Substitutions in an antibody Fv modelled against a DksA C4-type domain protein

The target is a DksA C4-type domain-containing protein from Vibrionaceae, and the sequence used may be a single domain of it. The site centres on a loop running from K85 to E96, with further surface supplied by the helix around D117 and by the N-terminus. Nothing here is measured: all structures and outcomes come from structure prediction.

Target sequence: MSTNVENEIDLVQAQNALNEIINDQRSAIKSTKEAISNSSEMQRQADPIDTSYGTTEMQLNTSLIRKAEQTILACQASLKYIRDKEYGLCRSCWDEIEVSRLKTAPYLTHCSSCSQDQALVGRHVAQAR

Starting design: VH: EVQLVQSGAEVKKPGASVKVSCKASGYTFTTYAIHWVRQAPGQGLEWMGRIRPDSGKTNYAQKFQGRVTMTRDTSISTAYMELSRLRSDDTAVYYCARNYLDYWGQGTLVTVSS VL: QSVLTQPPSVSEAPRQRVTISCSGSSSNIARVDVHWYQQLPGKAPKLLIYYNSRRAAGVSDRFSGSKSGTSASLAISGLQSEDEADYYCAAFDFSLYAVVFGGGTKLTVL

The predicted pose of the binder on its target:
């Protein structure tokens, strides 16, 4: 029981693209963790002013790792959706996600209309009082 | 303002067909799926299927497969649901609704009796 | 037979709080957003809660929704007589490849 979106999308290509993104993000995490390790060693040897520069760089690098981990999780969820024959369904309106959007961002879980609607609702909630 | 306006009530005999219309206004008709949901007297809501107006693609509930046909005319922003080989237990109010069922038509009573 | 299970009825005194459960499964509620609808007597259903917990335009903040695992819940506080209605949850079921509703819950305010 597959969706028509899955029939129109080359699922092998989507699977390959998702795995390539995961691999790229894992490499970025490895490089960033090495940068954190090097900065920690420099910080232990530096005076307090140098420590403040190291702390800011540490915070940026930690944020980059978290973003990369989030991307990996989204890709892994999408690979599971492909295996379960659930790929390409908008989780909010339960309709098909646009094929062109999935080709460029294969980890998407929402169609453009639902993504846009969520932003508009946030603004209107503040005004409806 | 978004509105879905349905055709009027119908009385049919068993074995006949009925075609209910749903005219949309207040938004771009081709943007969102149109769903059909029915409700027998004193009963809950029952999803029948949906149509994407941009492509005409349909998804029918298994119970109605082979008896229901959903179509649309984008030039007049109108969706249609046709149910064939009517039985007395098809007596219900039939609703159209768009998207994640955020807007509903007023309902169309279809009575099937001999 | 509804795929999503709701209590057939609930009742409570005015100004009190009630919750309405919606029990599903890993093939539906666990995977997609849940929406809730209010149906006043003789009227078409109306969107009440969408995306699990967001209130539709014009809906009082006395209404709230939540989702956890395979279940969703609608809560109504400060009950008023105009809250008497049927309430339905809805989701998508990947096993049936269809939109599914709960059986509906009739709320009575005593």
């Amino acid at each position: 029981m597959s969706t028509n979106v899955e029939n129109e999308i080359d699922l092998v290509q989507a699977q390959n693209a998702l795995n390539e993104i995961i691999n790229d993000q894992r490499s970025a995490i490895k490089s960033t963790k090495e940068a954190i390790s090097n900065s920690s060693e420099m910080q232990r040897q530096a005076d307090p002013i140098d420590t403040s520069y190291g702390t800011t760089e540490m915070q940026l690098n930690t944020s980059l790792i978290r973003k990369a981990e989030q991307t990996i999780l989204a890709c892994q969820a999408s690979l599971k959706y492909i295996r379960d024959k659930e790929y390409g369904l908008c989780r909010s309106c339960w309709d098909e996600i646009e094929v062109s959007r999935l080709k460029t961002a294969p980890y998407l879980t929402h169609c453009s209309s639902c993504s846009q609607d969520q932003a508009l609702v946030g603004r209107h909630v503040a005004q409806a009082r | 303002e978004v509105q879905l306006v349905q055709s009027g009530a119908e009385v049919k005999k068993p074995g006949a067909s009925v075609k209910v219309s749903c005219k949309a206004s207040g938004y771009t008709f081709t943007t969102y799926a149109i769903h059909w949901v029915r409700q027998a007297p004193g009963q809950g809501l029952e999803w029948m299927g949906r149509i994407r107006p941009d492509s005409g693609k349909t998804n029918y509930a298994q119970k109605f497969q082979g008896r229901v046909t959903m179509t649309r005319d984008t030039s007049i922003s109108t969706a249609y649901m046709e149910l064939s080989r009517l039985r007395s237990d098809d007596t219900a109010v039939y609703y159209c609704a768009r998207n994640y069922l955020d807007y509903w038509g007023q309902g169309t009573l279809v009575t099937v009796s001999s | 037979q509804s795929v999503l299970t709701q209590p057939p009825s609930v009742s409570e005194a005015p100004r009190q709080r009630v919750t309405i459960s919606c029990s599903g499964s890993s093939s539906n509620i666990a995977r997609v957003d849940v929406h809730w609808y209010q149906q006043l007597p003789g009227k078409a259903p109306k969107l009440l809660i969408y995306y699990n917990s967001r209130r539709a335009a014009g809906v009082s903040d006395r209404f709230s929704g939540s989702k956890s695992g395979t279940s969703a819940s609608l809560a109504i506080s400060g009950l008023q007589s105009e809250d008497e209605a049927d309430y339905y949850c809805a989701a998508f079921d990947f096993s049936l490849y269809a939109v599914v509703f709960g059986g509906g819950t009739k709320l009575t305010v005593l």

Binder residues carry the prefix H: (heavy chain) or L: (light chain), and target residues have no prefix. Numbering is sequential along each chain and follows no antibody scheme. Each candidate is made from, and compared with, the best design so far, called the working design.

In the starting model, L:V32, L:H35, L:F92 and L:V99 gather around W94, while L:D33 hydrogen-bonds along the loop. H:R50 bonds to the W94 backbone, and H:R52 and H:K57 form salt bridges with D95 and E96, respectively.

The first candidate combines L:V32R with L:S95K and is predicted to disfavor complex formation strongly. L:V32 in CDR-L1 lies against R91 and W94, whereas L:S95 in CDR-L3 makes no stable contact. The variant cannot be docked with confidence. A long, positive side chain beside R91 is a plausible cause, but the effects of the two substitutions cannot be separated.

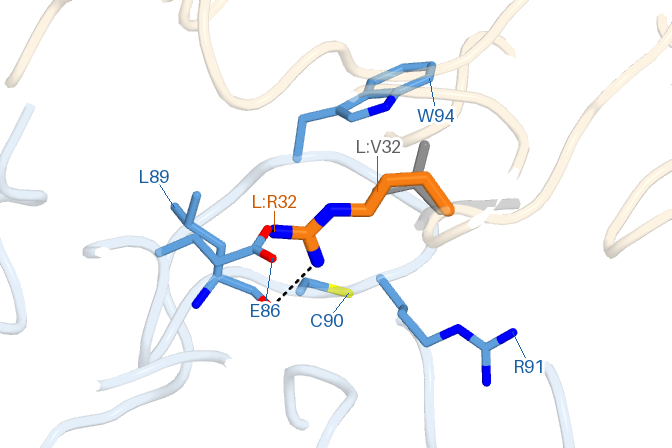
L:V32R near E86, L89, R91 and W94, with the old side chain gray, the new one orange and target residues blue. These views use one predicted model apiece and draw its polar contacts as dashes; only those that persist from model to model count as bonds in the text.

The next candidate, L:Y97R, is expected to bind worse than the working design. The CDR-L3 tyrosine rests on T3, whereas arginine hydrogen-bonds to the K85 backbone. The pose shifts, and H:K57 loses its packing and salt bridge with E96. The new bond apparently does not make up for these losses, and the starting design is kept.

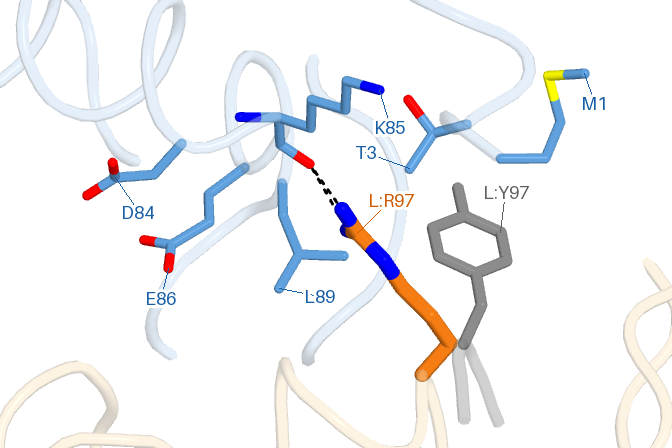
L:Y97R with M1, T3, K85 and E86.

For H:K57R with L:R54Q, the model predicts a stronger interface. In CDR-H2, arginine preserves the salt bridge with E96 and packs against N4 instead of E96. In CDR-L2, glutamine meets V121 where the old arginine has no lasting contact. Either new contact could account for the gain, and both substitutions enter the working design.

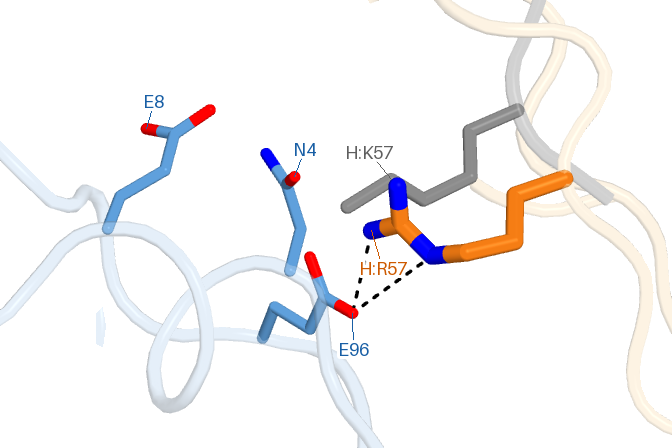
H:K57R with N4, E8 and E96.

L:F92N, in CDR-L3, seems to hurt predicted binding severely. The phenylalanine packs against L89 and W94, and with asparagine no reliable pose emerges. A small polar amide is probably a poor replacement for a ring that covers this hydrophobic pair, so phenylalanine stays.

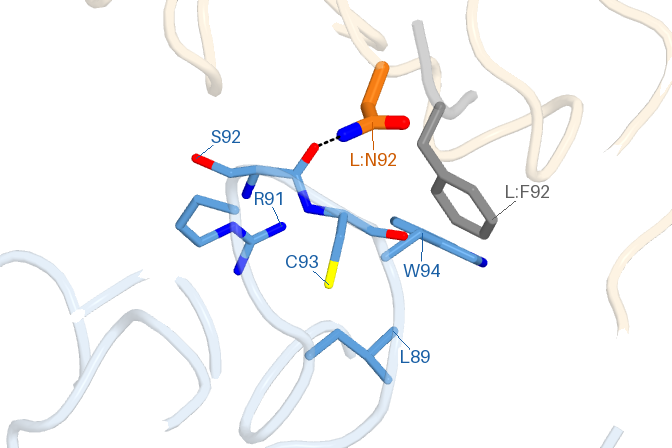
L:F92N beside L89, R91 and W94.

Pairing H:A33K with L:Y97I is predicted to make complex formation far less favorable. H:A33 in CDR-H1 only grazes D95, and L:Y97 lies on M1 and T3 in the working design. The model finds no convincing placement for the variant. Lysine may lack room despite the nearby acid, or isoleucine may fit the N-terminus poorly. Neither is retained.

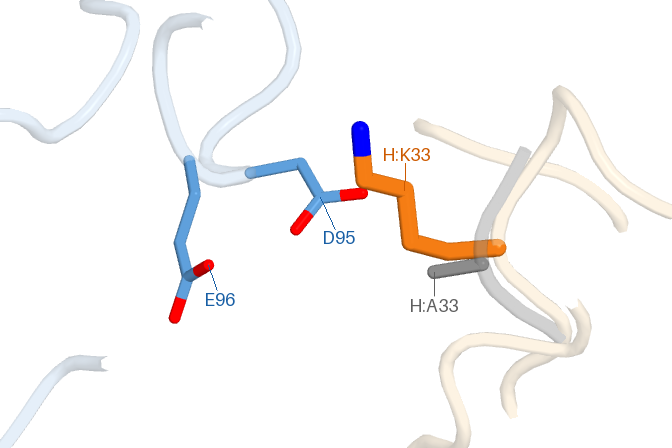
H:A33K near D95 and E96, with the variant laid onto the earlier design's pose.

The candidate carrying L:D33Y and L:Y51L is expected to bind much worse. L:D33 in CDR-L1 hydrogen-bonds with R91, S92 and W94, partly through backbone atoms. L:Y51 in CDR-L2 packs against S92, D117 and Q118 and hydrogen-bonds to D117. Both substitutions alter polar contacts, and the predicted pose becomes unreliable, so this pair does not show which matters more.

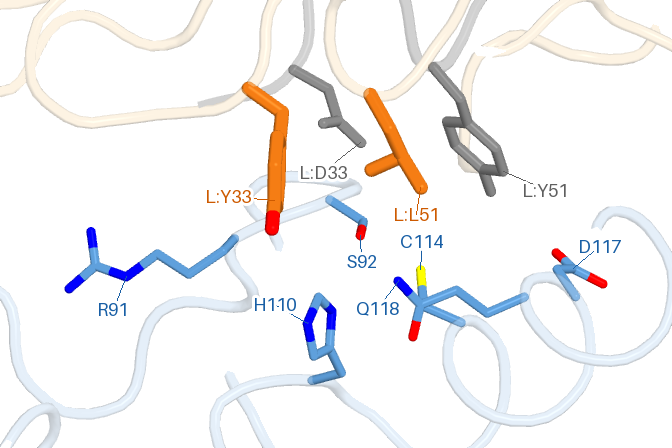
L:D33Y and L:Y51L among R91, S92, D117 and Q118.

According to the model, H:N99L with L:Y97F weakens the interface. In CDR-H3, leucine packs against C93, which asparagine scarcely reaches. Phenylalanine keeps the tyrosine's contacts with M1 and T3 and adds S2. These contacts do not explain the decline, which cannot be assigned to either substitution. The working design is unchanged.

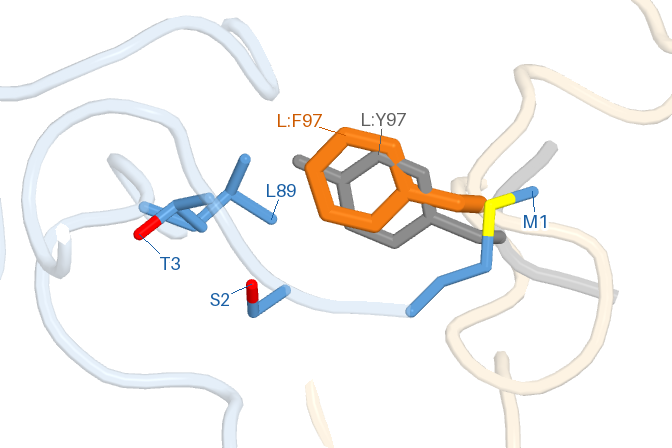
L:Y97F with M1, S2, T3 and L89.

L:D33N appears to impair predicted binding. Asparagine reproduces the aspartate's packing and its hydrogen bonds with R91, S92 and W94, so the contacts offer no explanation. The main chemical difference is the loss of negative charge, which may matter this close to R91. Aspartate is kept.

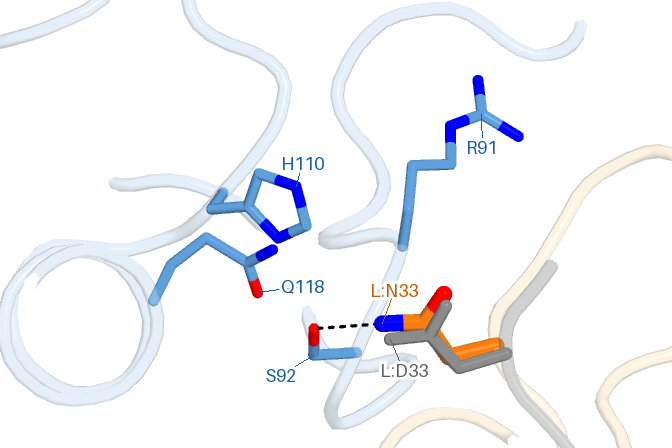
L:D33N with R91, S92, H110 and Q118.

H:N99Y is predicted to favor complex formation. Where asparagine only brushes C93, tyrosine packs against C93, S113 and C114 and hydrogen-bonds to the C114 backbone. Elsewhere, H:R57 gains a salt bridge with E8, and L:A90 meets W94. A long ring with a polar tip seems suited to spanning the loop and the helix, whereas the leucine tried earlier reaches only C93. The substitution joins the working design.

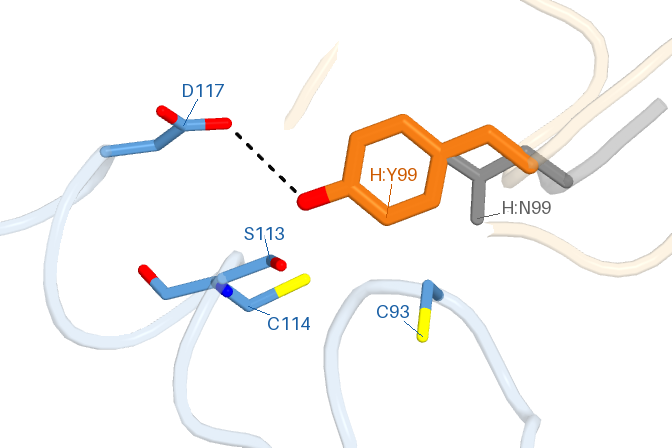
H:N99Y with C93, S113, C114 and D117.

L:D33Y, now on its own, is expected to bind far worse. In the current working design, the aspartate also forms a salt bridge with R123. Tyrosine retains the backbone-mediated bonds with R91 and W94 and touches H110, but loses both that salt bridge and the hydrogen bond to S92. Together with the asparagine result, this suggests that the position needs a compact, negatively charged side chain.

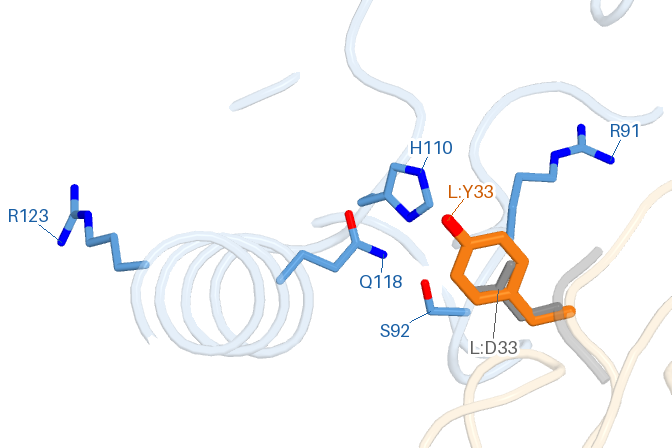
L:D33Y with R91, S92, H110 and R123.

The model gives a weaker interface for L:A91W with L:Y97G, both in CDR-L3. Tryptophan makes only the same marginal contact with W94 as alanine, and glycine gives up the packing on T3. L:V32 also loses R91, L:D33 loses R123, and L:A90 loses W94. Added bulk or a more flexible loop could be unsettling the neighbouring contacts, and the pair is discarded.

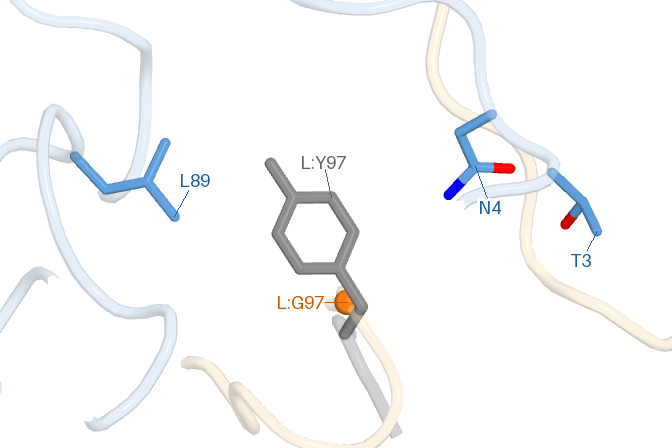
L:Y97G near T3, N4 and L89.

L:A30G, in CDR-L1, seems roughly neutral for predicted binding. Neither alanine nor glycine makes a persistent contact with the target. The contact between L:A90 and W94 disappears without evident cost, which suggests that it contributes little. With no gain, the working design keeps alanine.

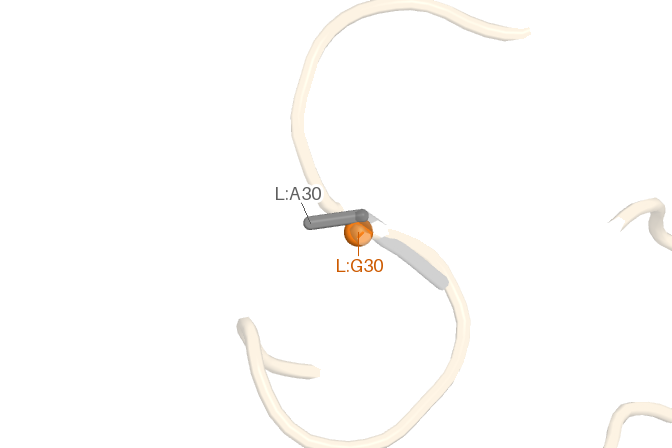
L:A30G, with no target residue close enough to be drawn.

L:F92M is predicted to disfavor the complex markedly. Methionine still touches W94 but no longer reaches L89. L:Y97 exchanges its packing on T3 for a hydrogen bond to the K85 backbone, and L:A90 loses W94. Since methionine and asparagine both fare poorly, hydrophobicity alone seems insufficient, and the broad, rigid ring is probably what covers both target residues. Phenylalanine is retained.

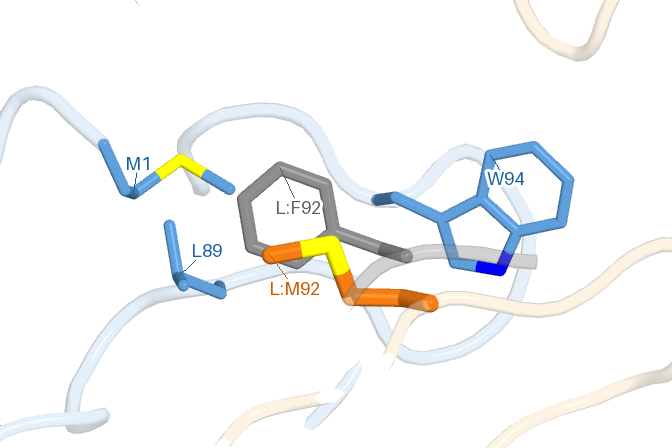
L:F92M with M1, L89 and W94.

L:R31S is expected to bind better than the working design. The CDR-L1 arginine packs against E86 and forms a salt bridge with it, but also lies close to the positively charged K80. Serine hydrogen-bonds to E86 without bringing a like charge near K80. Relief of that repulsion may outweigh the loss of the salt bridge, and of the one between H:R57 and E8, which also disappears. The substitution is carried forward.

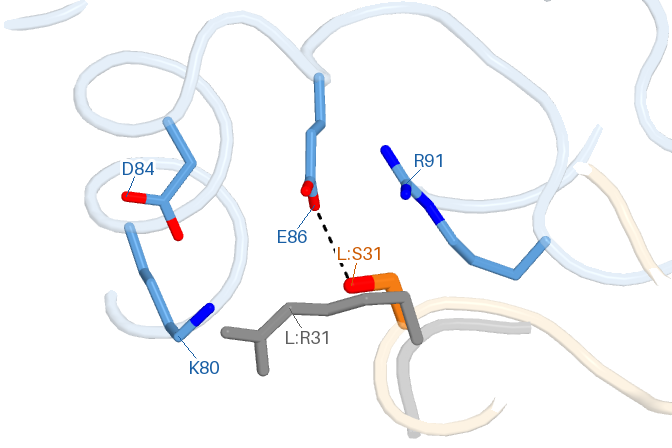
L:R31S with K80, D84, E86 and R91.

The best design overall carries H:K57R, H:N99Y, L:R31S and L:R54Q. It is predicted to bind far better than the starting design, and its interface is modelled with confidence. In this model, H:Y99 also hydrogen-bonds to D117.

Final design: VH: EVQLVQSGAEVKKPGASVKVSCKASGYTFTTYAIHWVRQAPGQGLEWMGRIRPDSGRTNYAQKFQGRVTMTRDTSISTAYMELSRLRSDDTAVYYCARYYLDYWGQGTLVTVSS VL: QSVLTQPPSVSEAPRQRVTISCSGSSSNIASVDVHWYQQLPGKAPKLLIYYNSQRAAGVSDRFSGSKSGTSASLAISGLQSEDEADYYCAAFDFSLYAVVFGGGTKLTVL

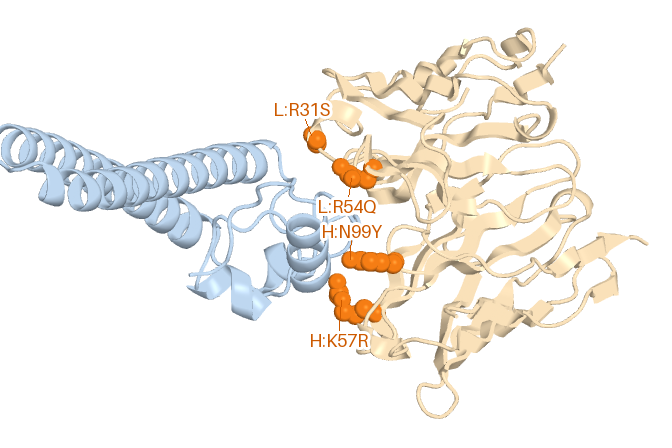
The whole final complex, with the target pale blue, the binder pale orange and the side chains that differ from the start as orange spheres.

The predictions favor a binder that surrounds W94 with close packing and hydrogen-bonds along the adjoining loop. The clearest preferences are for an aromatic ring at L:92 across L89 and W94, aspartate at L:33 facing S92 and R123, and tyrosine at H:99 reaching from C93 to the helix at C114 and D117. At L:31, a small, neutral hydrogen-bonding residue suits the mixed charges of K80 and E86.

The other positions rest on less direct evidence. The best model uses arginines at H:50, H:52 and H:57 along the stretch from W94 to the acidic D95 and E96, valine at L:32, and tyrosine at L:51 against D117. Glutamine at L:54 is supported only jointly with H:R57. Tyrosine at L:97 is worth keeping against the N-terminus, although only its replacement by arginine is tested alone.

The predictions argue against removing the ring at L:92, neutralizing or enlarging L:33, and placing arginine at L:31 or L:97. More tentatively, they discourage long or bulky side chains at L:32, L:91 and H:33, each tried only alongside another substitution.